Designing a minibinder against a DUF1844 domain-containing protein

The target was a DUF1844 domain-containing protein from a Desulfobacteraceae bacterium, possibly a single domain of it. The site examined spanned helical surfaces, a proline-rich stretch near the N-terminus and a loop further along the chain. The binder was a helical minibinder of 81 residues.

Target sequence: MKKDTDGRENGAAKETARPPLPEVNFSSFIFSLSSTALFHLGEIADPQTGEKKQDLPLAKHSIDTLGMLREKTKGNLSREEEKFLESILTELRLRYVKLTK

Starting binder sequence: NSSSESSRLTLLEALAFMARDVEYYEERLGEMSERKRRLVERFARYLEEAKRRAEEPIEDDEEFALEARQKFFEFIFLLLQ

Predicted starting complex, target first:
Amino acid sequence: MKKDTDGRENGAAKETARPPLPEVNFSSFIFSLSSTALFHLGEIADPQTGEKKQDLPLAKHSIDTLGMLREKTKGNLSREEEKFLESILTELRLRYVKLTK
Amino acid sequence: NSSSESSRLTLLEALAFMARDVEYYEERLGEMSERKRRLVERFARYLEEAKRRAEEPIEDDEEFALEARQKFFEFIFLLLQ
């Protein structure tokens, strides 16, 4: 059974479908995890409720996950990926320390 | 000065990442509903202005970065609905 590929790209054929997703890439994953950390730090709001909530144990968990990823990916990242991850970790750790003092 | 410099580097890099991600969606507008195309176009305009503002030092660039991150988070959430 062979499916002919998309012949449905005519006008409104995709109006109700989910948008195509970007290719999986490391930077978008890191950015997503950092947003989760910022949310648990109480720095950005839940997009559904508009509320900011602080959960420092979950924030630390997210930050530690990023730290683990840095160690596991050492030597395997492009210069831009490594720079992005390092900048994000540095910023999140500083924010965490300021909030726990 | 290192924490202030780190915050600015994070801001600039996050804006660059958001711009690359938005560019991905802009290249694929024809695969989206009209409502989702408008979401992409609106956030792209916001982001372009945000990048322009960030070319100069901002009085409170940490708060500016959080605002940009908030709007991007909302954009992705709405786009994937």

All structures were computer models, and every effect on binding was predicted from them rather than measured. Each trial edited the best binder so far, termed the baseline, and was compared with it.

Trial 1. S7A/D21Y in the first helix and L78F in the third were applied to the starting binder, which had no reliable docked position and thus no assignable contacts. Together they were expected to help, and the variant became the baseline. Binder Tyr21 lay against target Pro22 and Ser28, and binder Phe78 against target Pro47, while Ala7 made no consistent contact. Aromatic rings stack well on proline, which may have anchored the complex, although no edit was tested separately.

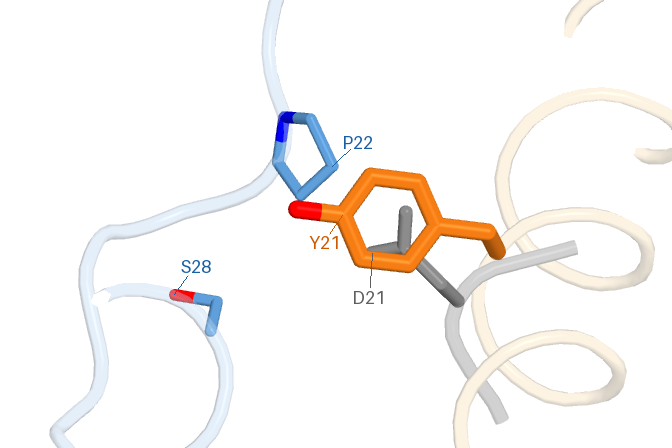
D21Y is shown with target Pro22 and Ser28, with the old side chain in gray, the new one in orange and target residues in blue. In every panel, a dashed line is a polar contact in that particular model; a bond that most other predictions lack is treated as absent in the text.

Trial 2. F77Q replaced a third-helix phenylalanine that rested on target Pro47 and Gln48. This edit was expected to hurt greatly and was discarded. The binder could no longer be placed with confidence, suggesting that a flexible, polar amide was a poor substitute for a flat, nonpolar ring on this loop.

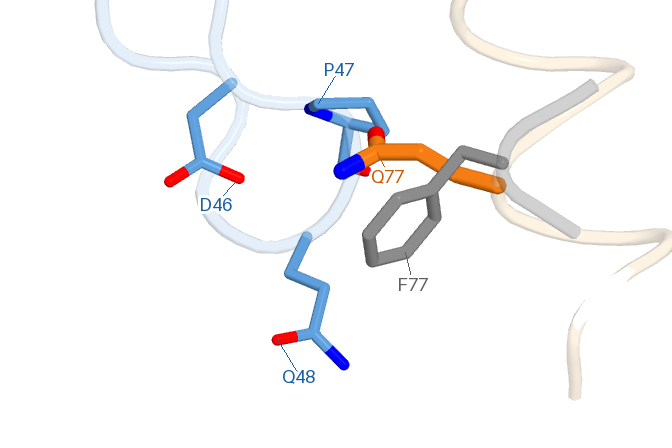
F77Q is overlaid on the baseline pose near target Asp46, Pro47 and Gln48.

Trial 3. R69K/F77R altered the same phenylalanine along with binder Arg69, which lay along target Phe31 and Leu38 and hydrogen-bonded to target Ser34 and Ser35. The pair was expected to hurt severely. No dependable binding mode remained. Lysine keeps arginine's charge but lacks its broad array of hydrogen-bond donors; however, losing the ring at 77 might have sufficed, as in trial 2.

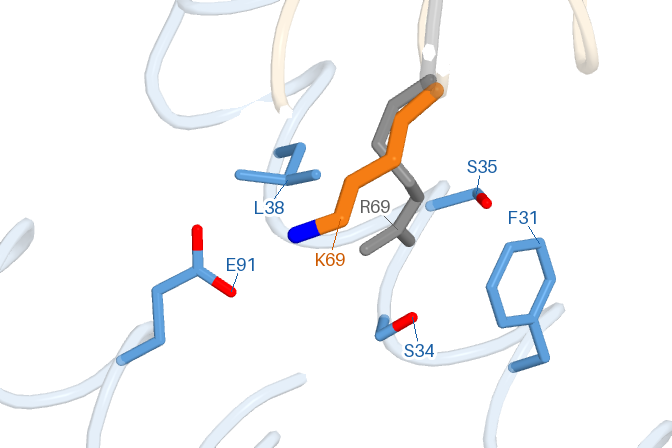
R69K is superposed on the baseline pose beside target Phe31, Ser34, Ser35 and Leu38.

Trial 4. E31A/K36R/F73L changed a residue in each helix. Binder Glu31 had grazed target Pro20, Lys36 had met target Pro19 and hydrogen-bonded to the Ala17 backbone, and Phe73 had nestled against target Phe39, Ile44 and Pro47. The combination was expected to hurt greatly. Docking became uncertain, perhaps because leucine underfilled the hydrophobic patch, though the other edits could have contributed.

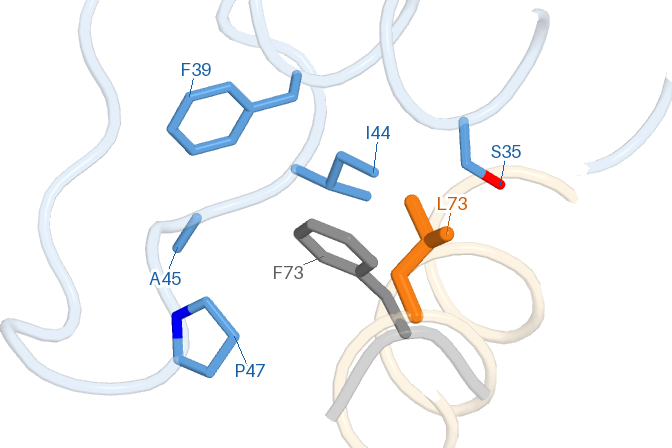
F73L is overlaid on the baseline pose among target Phe39, Ile44 and Pro47.

Trial 5. K36F/E74Y put aromatic rings in place of binder Lys36, with its hydrogen bond to target Ala17, and Glu74, which leaned on target Pro47. Little change in binding was expected, and the baseline stood. Phe36 spread across target Ala17, Arg18 and Pro19, but Tyr74 only brushed Pro47. Binder Phe73 lost target Phe39, and binder Leu80 its backbone hydrogen bond to target Arg18, so gains and losses may have cancelled.

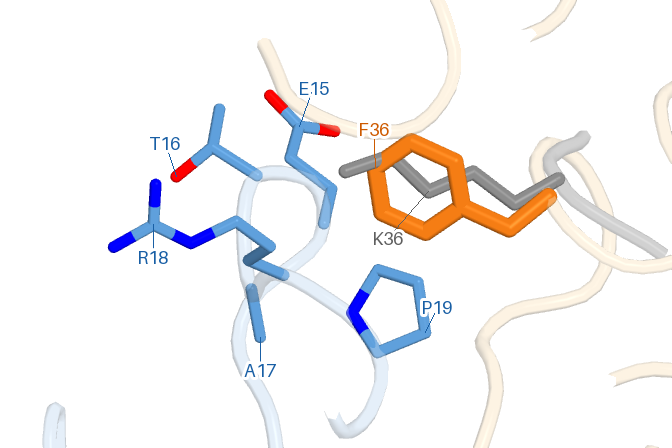
K36F is shown beside target Ala17, Arg18 and Pro19.

Trial 6. S3W/L80D edited both ends of the binder. Ser3 had no persistent partner, whereas Leu80 touched target Leu21 and made the backbone hydrogen bond to target Arg18. These edits were expected to hurt considerably, and left no credible docked structure. A carboxylate beside a leucine would be costly to strip of water, but the bulky tryptophan could also have been responsible.

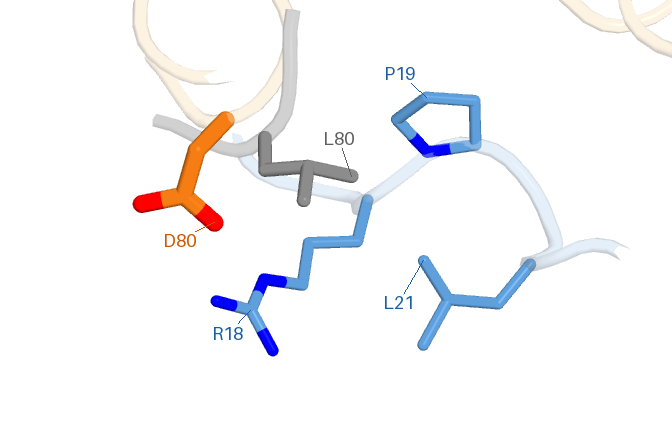
L80D is superposed on the baseline pose near target Arg18, Pro19 and Leu21.

Trial 7. M32W enlarged a methionine in the loop after the binder's first helix, where it sat against target Pro19. On its own, the edit was expected to hurt greatly. The model lost its well-defined placement. A rigid indole probably could not fit where the flexible methionine had, so a neighbouring proline did not always call for a ring.

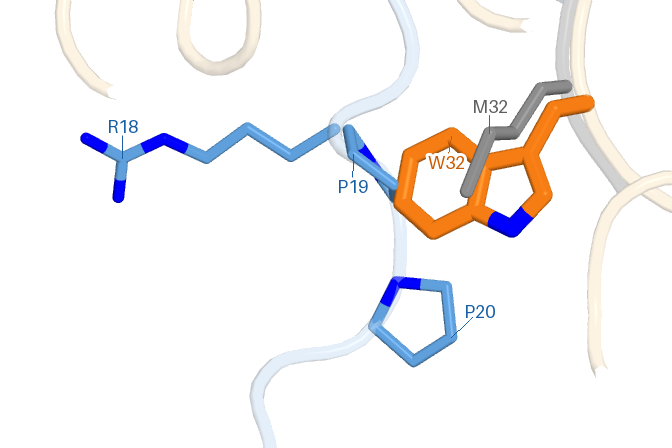
M32W is overlaid on the baseline pose beside target Arg18, Pro19 and Pro20.

Trial 8. S6Q/L79F replaced binder Ser6, which skimmed target Ser87, Thr90 and Glu91, and Leu79, which contacted target Pro19. The variant was expected to hurt binding and was not kept. Yet Gln6 hydrogen-bonded to the side chain and backbone of target Ser87 and lay against Thr90 and Glu91, while Phe79 retained Pro19. These contacts did not explain the decline.

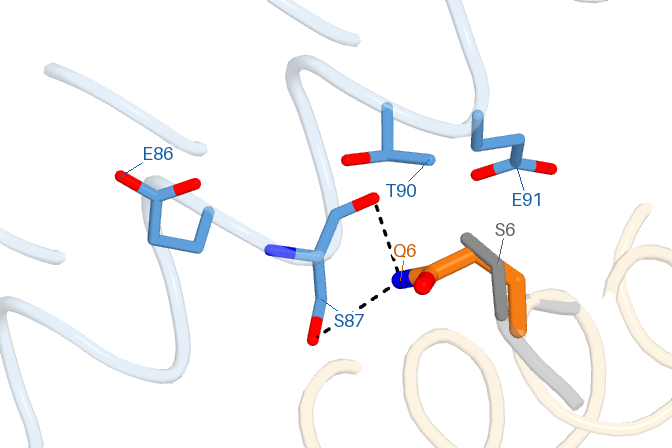
S6Q is shown facing target Ser87, Thr90 and Glu91.

Trial 9. S6A/E31L made both ends of the first helix less polar, at the lightly engaged Ser6 and at Glu31 on the fringe of target Pro20. This pair was expected to help and was carried forward. Binder Ala6 lightly touched target Thr90 and Leu94, Leu31 settled onto target Pro20, and Phe73 gained target Ser35. Leucine plausibly suited the nonpolar proline ring better than a carboxylate, and alanine may have steadied the helix.

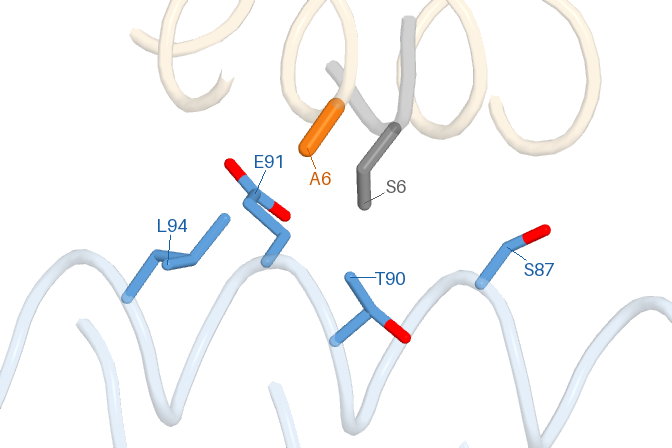
S6A is shown near target Ser87, Thr90, Glu91 and Leu94.

Trial 10. Y21I/Y24F/R69I altered binder Tyr21, on target Pro22; Tyr24, which covered target Pro20 to Pro22 and hydrogen-bonded to the Leu21 backbone; and Arg69, now bonded to the target Phe31 backbone as well as Ser34 and Ser35. The set was expected to hurt severely. No reliable complex emerged. Removing a ring, a hydroxyl and a guanidinium together sacrificed both packing surface and hydrogen-bond donors, in shares that could not be separated.

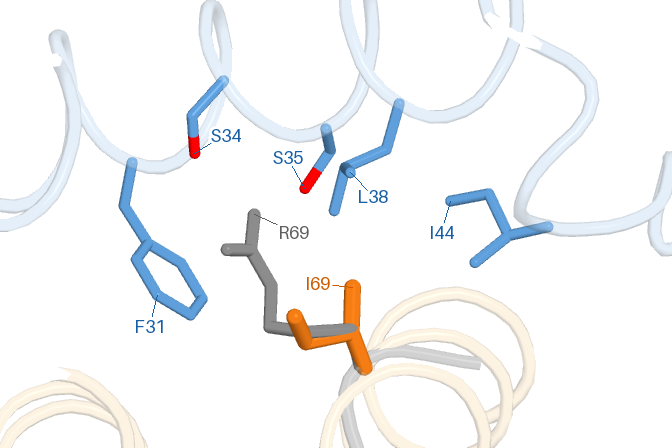
R69I is superposed on the baseline pose among target Phe31, Ser34, Ser35 and Leu38.

Trial 11. E13M/A14G/F72W changed binder Glu13, which lay on target Lys83 and Phe84 and formed a salt bridge with the lysine, together with Ala14 and Phe72, both against target Phe31. The edits were expected to help greatly and entered the baseline. Met13 kept both neighbours without the salt bridge, Gly14 only grazed target Phe31 and Phe84, and Trp72 rested on Phe31. Binder Leu9 and Thr10 gained target Ser87, the latter through a hydrogen bond, and Thr10 also reached Ile88, while Tyr24 lost target Pro20. Methionine may have suited the hydrophobic surface, and glycine may have made room for tryptophan or a closer helix, but the credit was shared.

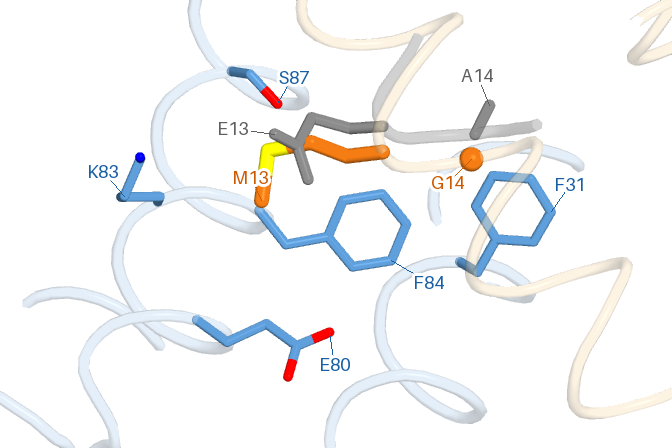
E13M and A14G are shown with target Phe31, Lys83 and Phe84.

Trial 12. S3A removed a hydroxyl near the binder's N-terminus, where the serine now brushed target Leu94 and Lys98. It was expected to help, and was retained. Ala3 made only slight contact with target Leu94, but binder Thr10 gained a backbone hydrogen bond to target Ser87. The benefit was probably indirect, perhaps reflecting alanine's preference for helices.

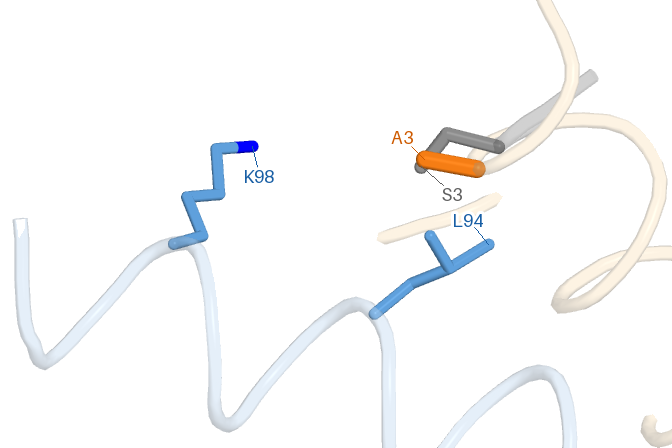
S3A is shown near target Leu94 and Lys98.

Trial 13. T10I/A16K/A65M replaced binder Thr10, hydrogen-bonded to target Ser87 and lying against Ile88 and Glu91; Ala16, without a steady partner; and Ala65, just within reach of target Glu91 and Arg95. The variant was expected to hurt greatly. The binder shifted, bringing Ile10 against target Phe31, Phe84 and Ile88, while Lys16 and Met65 made no lasting contact. Binder Glu62 and Arg69 formed salt bridges with target Arg95 and Glu91, respectively, but these apparently did not offset the lost Ser87 bonds or the withdrawal of binder Ala6 and Ala7.

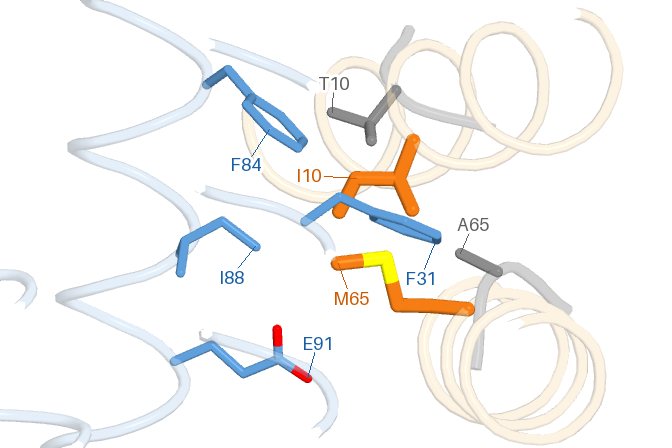
T10I and A65M are shown with target Phe31, Phe84, Ile88 and Glu91, with the earlier binder overlaid on the new pose.

Trial 14. A65M was tested alone, at the third-helix position bordering target Glu91 and Arg95. It too was expected to hurt greatly. Met65 found no stable partner, and although binder Tyr25 gained target Pro20, Ala7 lost target Glu91 and Thr10 lost target Ile88 and its backbone bond to Ser87. The longer side chain probably displaced the first helix. This edit could therefore have accounted for trial 13, leaving the effect of T10I unresolved.

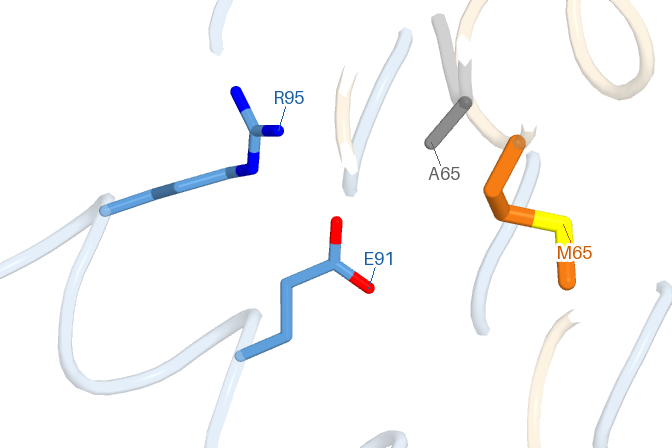
A65M is shown beside target Glu91 and Arg95.

Trial 15. Y21L/L66F/Q81T changed binder Tyr21, on target Pro22; Leu66, against target Glu43 and Arg95; and the terminal Gln81, loosely touching target Arg18 and Gln48. Jointly they were expected to hurt severely, and the docked arrangement became unreliable. As in trial 10, an aliphatic residue had replaced the ring at 21, though crowding by Phe66 was another possible cause.

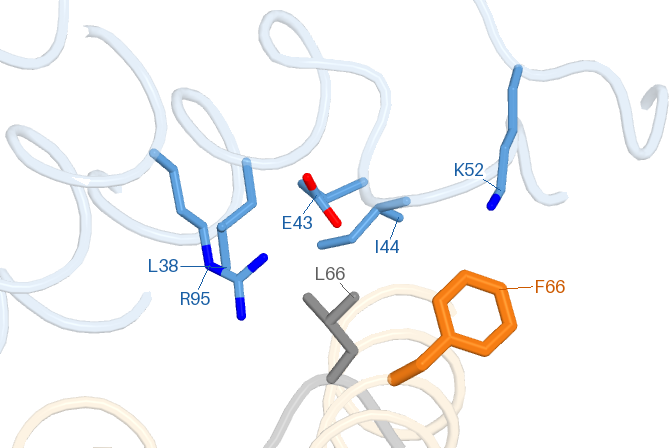
L66F is shown among target Leu38, Glu43, Ile44 and Arg95.

Trial 16. A7H/S33Q/F73D replaced binder Ala7, against target Glu91; the loop residue Ser33, hydrogen-bonded to the target Glu15 backbone; and Phe73, bordered by target Ser35, Phe39, Ile44 and Pro47. These edits were expected to hurt greatly. No trustworthy placement was found. Putting a charge into a largely hydrophobic patch seemed the likeliest cause, although the larger residues at 7 and 33 were not ruled out.

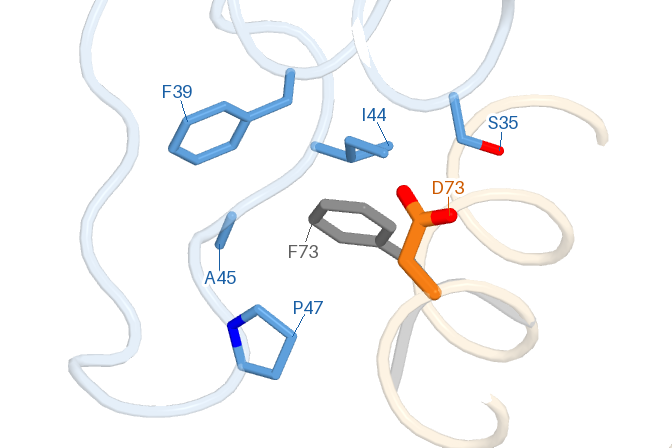
F73D is overlaid on the baseline pose among target Ser35, Phe39, Ile44 and Pro47.

Trial 17. S4E added a negative charge at a first-helix position without consistent target contact. It was expected neither to help nor to hurt appreciably, so the baseline was kept. Glu4 likewise found no partner and presumably faced solvent.

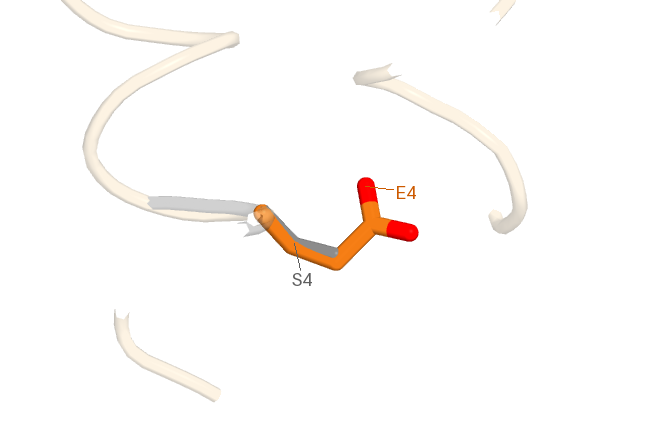
S4E is shown with no target residue near enough to be drawn.

Trial 18. F17L/Y25L/F73D edited binder Phe17, set against target Ser27, Ser28, Phe31 and Phe84; Tyr25, which touched target Pro19 and Pro22 and hydrogen-bonded to the Pro20 backbone; and Phe73 in its hydrophobic patch. The combination was expected to hurt severely, and the binder lacked a definite docked position. Leucine offers neither an aromatic face nor a hydroxyl, but F73D was shared with trial 16 and might have been enough by itself.

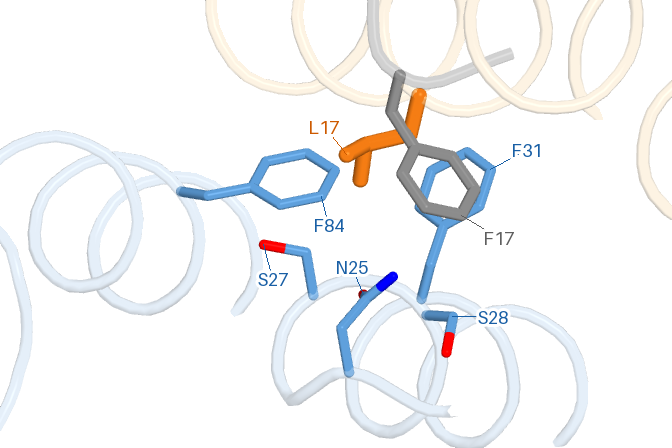
F17L is superposed on the baseline pose near target Ser27, Ser28, Phe31 and Phe84.

The best design overall was that of trial 12, carrying S3A/S6A/S7A/E13M/A14G/D21Y/E31L/F72W/L78F. Its interface was modelled with confidence, and it was predicted to bind far better than the starting design.

Final binder sequence: NSASEAARLTLLMGLAFMARYVEYYEERLGLMSERKRRLVERFARYLEEAKRRAEEPIEDDEEFALEARQKWFEFIFFLLQ

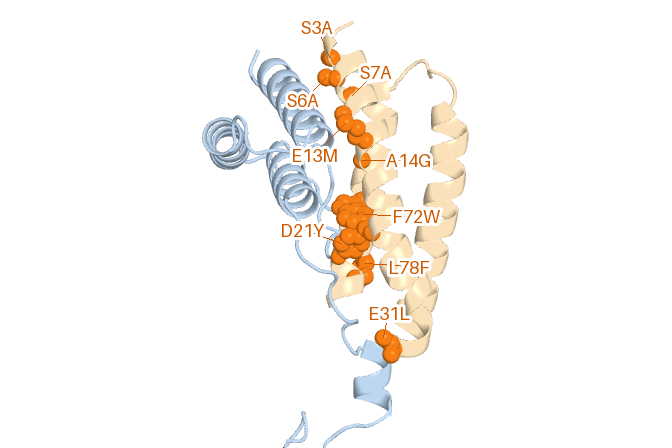
The final complex is shown with the target in pale blue, the binder in pale orange and side chains differing from the start as orange spheres.

The predictions favored nonpolar cover for the target's prolines and phenylalanines. The target loop from Ile44 to Gln48 was met by binder Phe73, Phe77 and Phe78, with the clearest evidence for Phe77. Target Pro19 to Pro22 took tyrosines at binder positions 21, 24 and 25, leucines at 31 and 79, and a flexible methionine at 32. Target Phe31 and Phe84 were covered by binder Met13, Phe17 and Trp72, with glycine nearby at 14. The preferred models also held specific hydrogen bonds, from binder Arg69 to target Ser34 and Ser35, from binder Thr10 to target Ser87, and from binder Tyr24 and Tyr25 to the target backbone. Beside the target helix bearing Glu91, they favored alanine at binder positions 3, 6, 7 and 65.

Single edits argued against glutamine at binder position 77, tryptophan at 32 and methionine at 65. Combined edits cautioned, less conclusively, against replacing Tyr21, Arg69 or Phe73, and showed that extra hydrogen bonds or salt bridges did not by themselves ensure better predicted binding.